The target was the small subunit of a terminase, the machine that packages viral DNA into capsids. Its binding site lay on helices, where aromatic and aliphatic side chains sat among charged and polar ones.

Target sequence: MNQQTNRQDALNVLPGDMKLAAQLLDCCDYATFRARAAMYSNDLAEAERWVNEFLRCKRDLDKLIERKQEHDKLVRLIEEMQRNGIDVSIVARSMG

The binder was a 123-residue nanobody, starting from this sequence: QVQLQESGGGLVQPGGSLRLSCAASGFTISDSIMSWVRQAPGEGREWVSDIFVLLDRKFYADSVKGRFTIARDNVKNTLYLLMDSLKSDDTAVYYCARNDPERPGPYGDYDHWGQGTQVTVSS

Modelled complex:
């Protein structure tokens, strides 16, 4: 198993978001690597710029993870309503 | 097979401009982090710029920031480096490279390279 497969398996996003999430995770890794390099050179201002870039990439990745979490919550809600005999046809259609 | 082919280098006076191109085949650049790296005579490789192509997020070495612009054309599957305000210190062979997706970064973890294009800045 290679590192690419592990990183994709760790991404908890909708299938349609997988490529974007992978690049955002790579951007997070890149920013932390650059921040560490800046600290090695005692360049605190540069390190701070890279930490801020990490946070930007991480926030964007979090949005994709939240999108999947909301989707999964809706799936669980629909399944519970169906078990209780509630008609969920309109809600199920909106989820695709 | 993955191939990268640079072009656009040449001889230019200080203060001049050049546009380098890197035609990619065998993969879609939007799936990748693409880089420009340069090597001056007798020197090691020096990272110049990265682009996270799908995100269109761009990063530059301090030595070129404000003077160089990395860009892409996803339809042509081509990466560019627009170089303005060239200085003699910019004289180098410029390589287009694809970052290894398992080890992204400027430390030479590139899985594919072009042949390079020579940029010479002299008065």
């Amino acid at each position: 198993m290679n590192q690419q497969t592990n990183r994709q398996d760790a991404l908890n996003v909708l299938p349609g978001d997988m490529k974007l999430a992978a690049q955002l995770l790579d951007c997070c890794d890149y920013a932390t690597f650059r921040a560490r390099a800046a600290m090695y050179s005692n360049d605190l201002a540069e390190a701070e710029r890279w930490v801020n870039e990490f946070l930007r990439c991480k926030r964007d990745l979090d949005k994709l993870i939240e999108r999947k979490q909301e989707h999964d919550k809706l799936v669980r809600l629909i399944e519970e309503m169906q078990r209780n005999g509630i008609d969920v046809s309109i809600v199920a259609r909106s989820m695709g | 097979q993955v191939q990268l082919q640079e072009s656009g280098g040449g001889l230019v006076q200080p203060g001049g401009s050049l546009r380098l191109s890197c035609a990619a085949s065998g993969f879609t650049i939007s799936d990748s982090i693409m880089s420009w790296v340069r090597q001056a005579p007798g020197e090691g490789r020096e990272w110049v710029s990265d682009i996270f192509v799908l995100l269109d997020r761009k990063f530059y070495a301090d030595s070129v920031k404000g003077r160089f612009t990395i860009a892409r054309d996803n339809v042509k599957n081509t990466l560019y480096l627009l170089m303005d305000s060239l200085k003699s210190d910019d004289t180098a062979v410029y390589y287009c490279a694809r970052n290894d997706p398992e080890r992204p970064g400027p430390y030479g973890d590139y899985d594919h390279w072009g042949q390079g294009t020579q940029v010479t800045v002299s008065s």

Residues are numbered sequentially along each chain, not by an antibody scheme. The site covered target residues from Lys19 to Arg34 and from Glu46 to Asp60. All three of the nanobody's binding loops (CDR1, CDR2 and CDR3) touched the target, as did part of its framework. Each mutation was made on the best design so far, the incumbent. All structures and outcomes here were computed, and none was verified by measurement.

## Design 1: D56N

Binder Asp56, in CDR2, had no consistent contact with the target. In the D56N variant, the predicted interaction was strengthened, and this design became the incumbent. Asn56 found no steady partner either, while binder Leu55 lost a backbone hydrogen bond to target Gln23. The contacts did not explain the gain, though removing a negative charge may have eased longer-range repulsion from target Glu53 and Asp60.

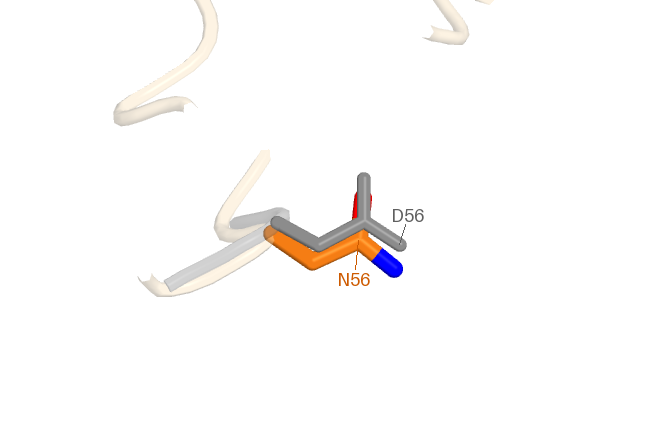
D56N is shown with the old side chain in gray and the new in orange; target residues, blue in other close-ups, were too distant to draw. Dashes in these pictures mark polar contacts in a single prediction; a bond that most other predictions lack is treated as absent in the text.

## Design 2: L55I

Binder Leu55, in CDR2, rested against target Leu20, Gln23 and Leu24. According to the prediction, L55I made the binder better at holding the target, and it was kept. Ile55 traded Leu20 for target Cys27, and binder Ser32 gained a backbone hydrogen bond to target Gln23. Moving the side chain's branch closer to the backbone probably suited the shape of this patch.

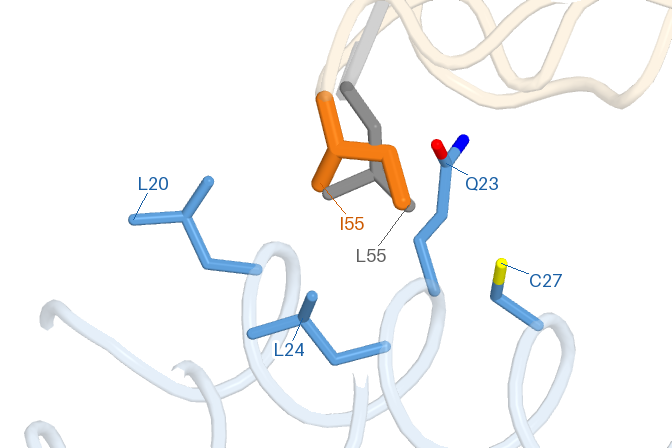
L55I is shown with target Leu20, Gln23, Leu24 and Cys27.

## Design 3: F59L

The ring of binder Phe59, in CDR2, lay against target Cys27, Tyr30, Trp50 and Glu53. When F59L was introduced, predicted binding weakened sharply, so Phe59 stayed. Leucine missed Cys27 but retained the other partners. A smaller, branched side chain probably could not replace a flat ring beside the target's aromatic residues.

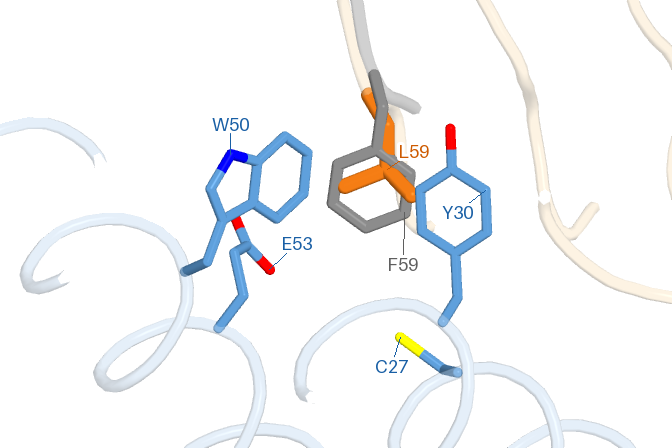
F59L is shown with target Cys27, Tyr30, Trp50 and Glu53.

## Design 4: R57L

Consider R57L, in CDR2, where binder Arg57 formed salt bridges with target Glu53 and Asp60 while lying against the like-charged target Arg56. The mutation greatly worsened predicted binding and was discarded. The variant could not be placed reliably on the target, suggesting that the salt bridges outweighed any repulsion between the arginines.

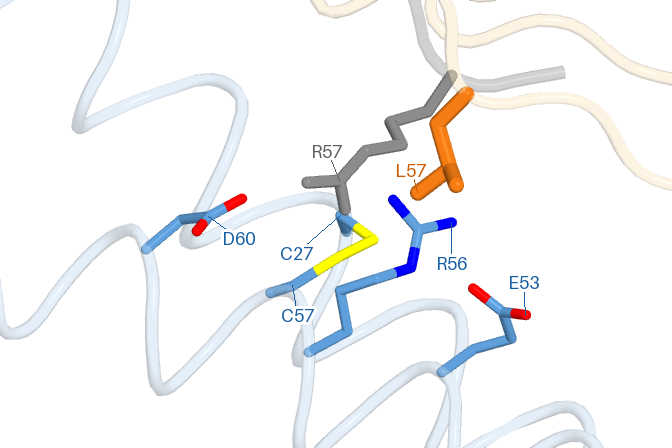
R57L is shown with target Cys27, Glu53, Arg56, Cys57 and Asp60.

## Design 5: I55V

Binder Ile55 touched target Gln23, Leu24 and Cys27. In the I55V variant, the modelled interaction was much weakened, and isoleucine remained. Valine, one carbon smaller, touched target Leu20, Gln23 and Leu24 and made a backbone hydrogen bond to Gln23, while binder Ser30 and Ser32 lost theirs. Neither valine nor the original leucine reached Cys27, which may explain isoleucine's advantage.

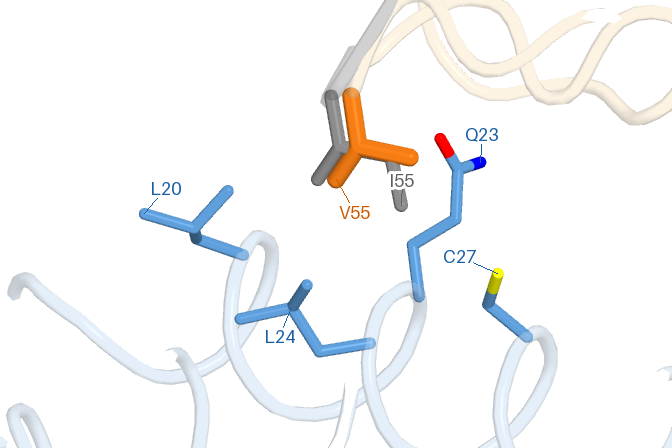
I55V is shown with target Leu20, Gln23, Leu24 and Cys27.

## Design 6: S32T

Binder Ser32, in CDR1, made a backbone hydrogen bond to target Gln23. According to the prediction, S32T left the binder no better or worse at holding the target, so the incumbent stood. Threonine preserved the bond, and its extra methyl group apparently mattered little.

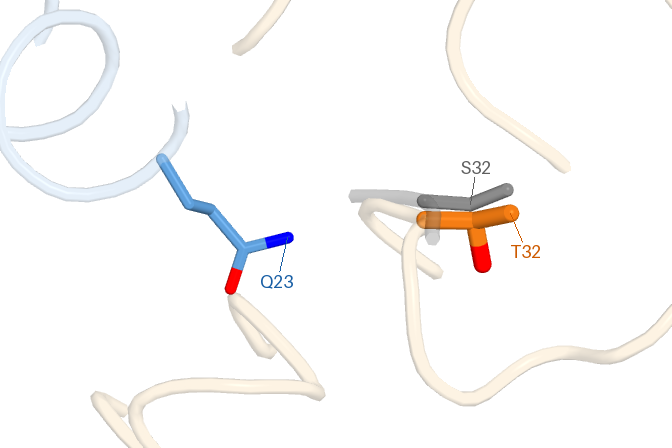
S32T is shown with target Gln23.

## Design 7: F59M

F59M put a flexible side chain where binder Phe59 met target Cys27, Tyr30, Trp50 and Glu53. With this mutation introduced, computed binding fell steeply, and the design was dropped. Like leucine, methionine lost Cys27 and kept the rest. Together, these results suggested that the position needed the ring's size and shape as well as its hydrophobicity.

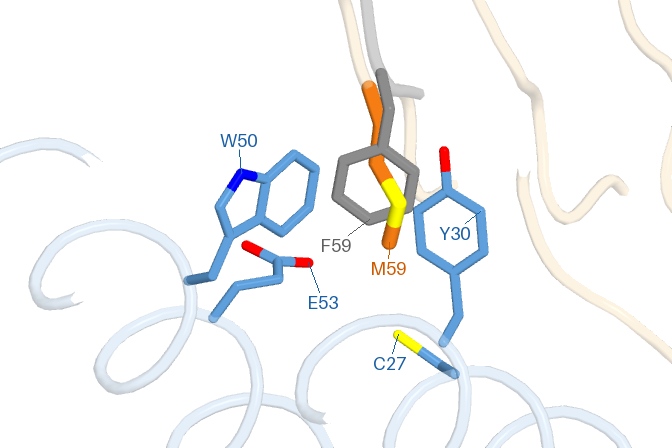
F59M is shown with target Cys27, Tyr30, Trp50 and Glu53.

## Design 8: S32A

Consider S32A, which removed the hydroxyl from binder Ser32, a backbone hydrogen-bond partner of target Gln23. It left predicted binding about the same and was not adopted. Alanine kept the bond, implying that the hydroxyl was dispensable.

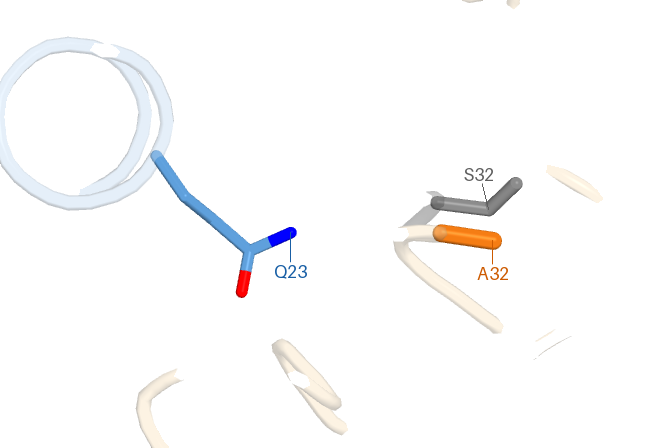
S32A is shown with target Gln23.

## Design 9: F52H

Binder Phe52, in CDR2, covered target Asp26, Cys27 and Tyr30. In the F52H variant, the predicted interaction was severely weakened, and the incumbent stood. The binding arrangement was too uncertain to assign new contacts. Histidine's smaller, more polar ring was probably a poor cover for Cys27 and Tyr30.

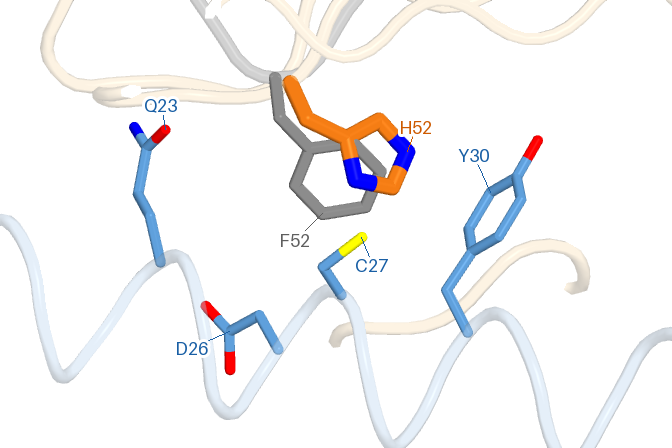
F52H is overlaid on the incumbent's pose, with target Gln23, Asp26, Cys27 and Tyr30.

## Design 10: F52R

F52R placed a positive side chain where binder Phe52 touched target Asp26, Cys27 and Tyr30. According to the prediction, it made the binder far worse at holding the target, and it was rejected. Again, no dependable arrangement emerged. Arginine could in principle pair with Asp26, but both substitutions suggested that nonpolar packing mattered more here.

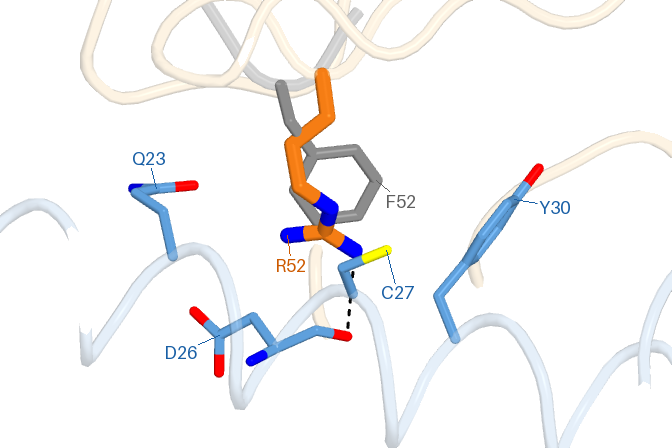
F52R is shown with target Gln23, Asp26, Cys27 and Tyr30.

## Design 11: D50H

Binder Asp50, in CDR2, both touched and hydrogen-bonded to target Tyr30. When D50H was introduced, modelled binding weakened, so aspartate stayed. Histidine still touched Tyr30 but lacked the hydrogen bond, and binder Trp47, in the framework, lost contact with target Arg34. The bulkier ring may have fitted poorly, or the missing charge may have mattered.

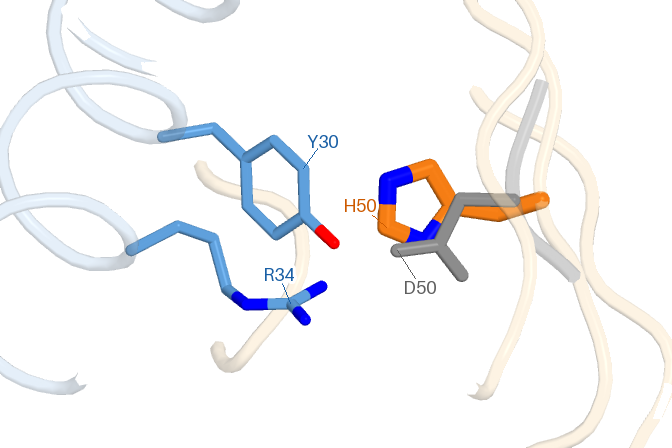
D50H is shown with target Tyr30 and Arg34.

## Design 12: V53L

Consider V53L, in CDR2, where binder Val53 only grazed target Gln23. It left predicted binding essentially alone, and valine was retained. Leucine also just brushed Gln23, so the added bulk apparently found little to engage.

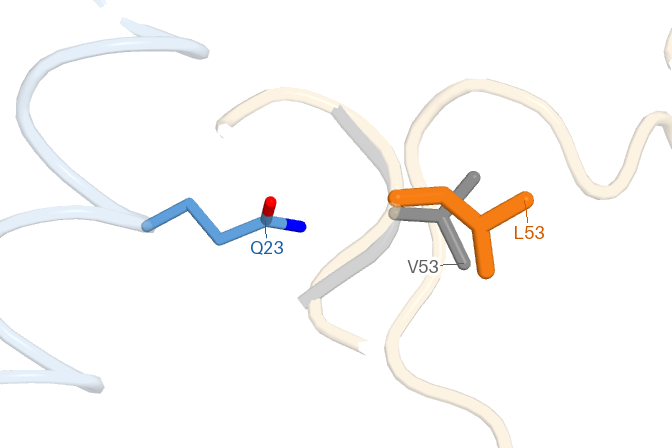
V53L is shown with target Gln23.

## Design 13: S32Y

S32Y put an aromatic ring at binder position 32, where serine made a backbone hydrogen bond to target Gln23. In this variant, the predicted interaction was strengthened, and the design became the incumbent. Tyr32 lost the bond and hardly reached Gln23, while binder Arg57 gained contact with target Cys27. These contacts offered no clear explanation, since Arg57 had gained the same contact in poorer designs. Tyrosine may have supported the loops in a way that the smaller serine, threonine and alanine could not.

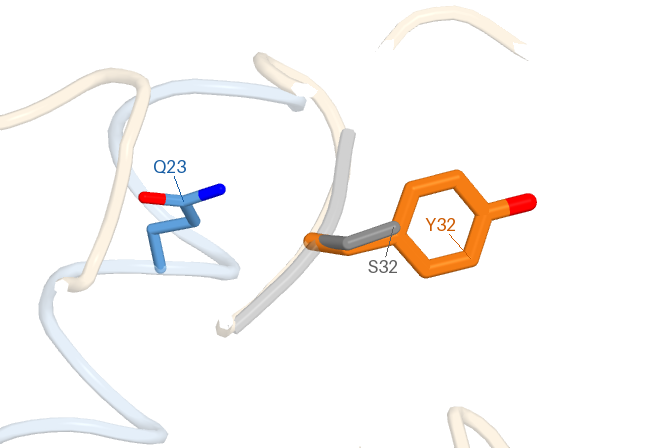
S32Y is shown with target Gln23.

## Design 14: L54F

Binder Leu54, in CDR2, nestled against target Lys19 and Leu20 and made a backbone hydrogen bond to target Gln23. According to the prediction, L54F made the binder much worse at holding the target, and it was discarded. The variant had no reliable placement, perhaps because the rigid ring was too large for the space leucine occupied.

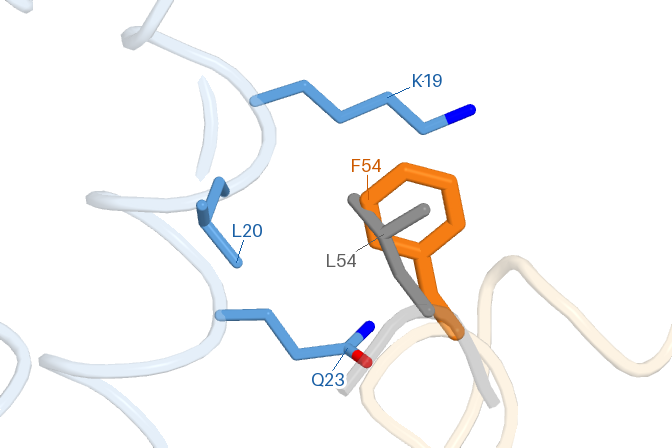
L54F is shown with target Lys19, Leu20 and Gln23.

## Design 15: V53T

V53T swapped a methyl group for a hydroxyl on binder Val53, which still only skimmed target Gln23. When it was introduced, predicted binding weakened, so valine stayed. The contacts were unchanged and did not explain the loss. Since leucine had been tolerated earlier, the loop may have preferred a nonpolar residue for its own packing.

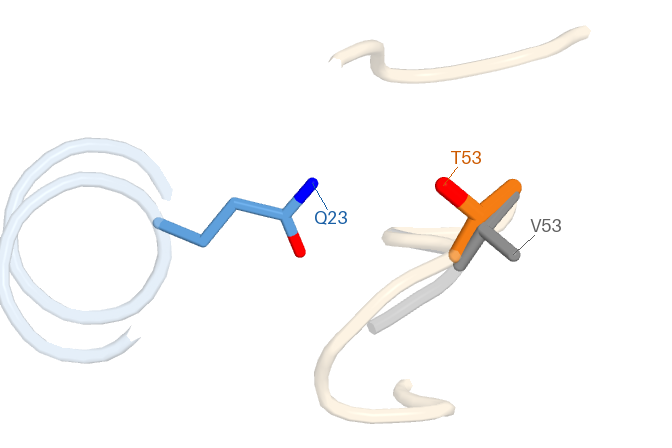
V53T is shown with target Gln23.

## Design 16: P104G

Consider P104G, in CDR3, where binder Pro104 leaned on target Asp26. Computed binding stayed about the same, and the incumbent was retained. Glycine only grazed target Gln4 and Asp26. Target Tyr30 gained contact with binder Tyr107 but lost binder Asp50 entirely, and binder Trp47 parted from target Arg34. The new contact may have offset these losses, which cautioned against treating Asp50's hydrogen bond as indispensable.

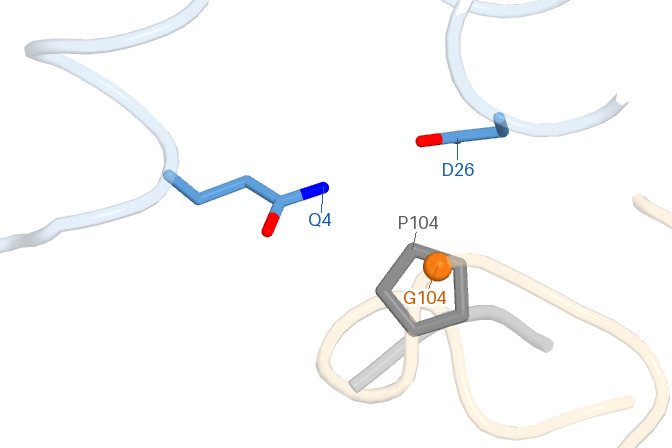
P104G is shown with target Gln4 and Asp26.

## What the target wanted

The best design was design 13, carrying S32Y/L55I/D56N. It was predicted to bind far better than the starting nanobody, although its interface was modelled with only moderate confidence.

Final sequence: QVQLQESGGGLVQPGGSLRLSCAASGFTISDYIMSWVRQAPGEGREWVSDIFVLINRKFYADSVKGRFTIARDNVKNTLYLLMDSLKSDDTAVYYCARNDPERPGPYGDYDHWGQGTQVTVSS

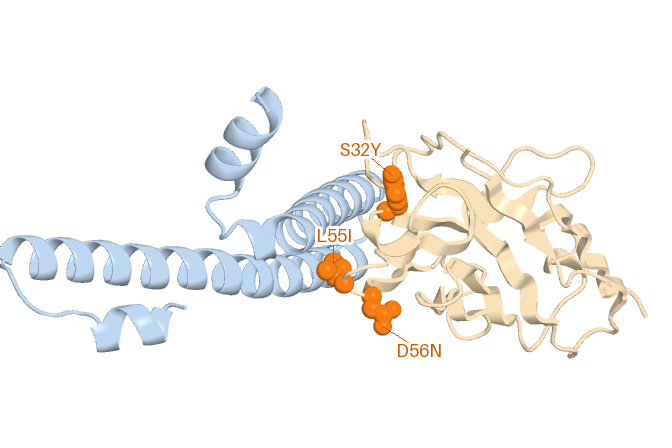
The final complex is shown with the target in pale blue, the binder in pale orange and the S32Y/L55I/D56N side chains as orange spheres.

The predictions favored an interface carried by CDR2. Its core was the aromatic pair of binder Phe52 and Phe59 around target Cys27 and Tyr30, with Phe59 also reaching target Trp50. Beside them, binder Ile55 reached Cys27, binder Leu54 fitted against target Lys19 and Leu20, and the positive binder Arg57 bridged target Glu53 and Asp60. Elsewhere on the binder, the predictions preferred aspartate to histidine at 50, a nonpolar residue at 53, neutral asparagine at 56 and tyrosine at 32, while 104 tolerated glycine.

The changes to avoid, by these predictions, were polar or charged replacements for binder Phe52, nonaromatic ones for Phe59, a bulky ring at 54, a shorter side chain at 55 and loss of the positive charge at 57. Even conservative hydrophobic swaps could be costly in the model, so this surface appeared to want side chains of the proper shape as well as the proper chemistry.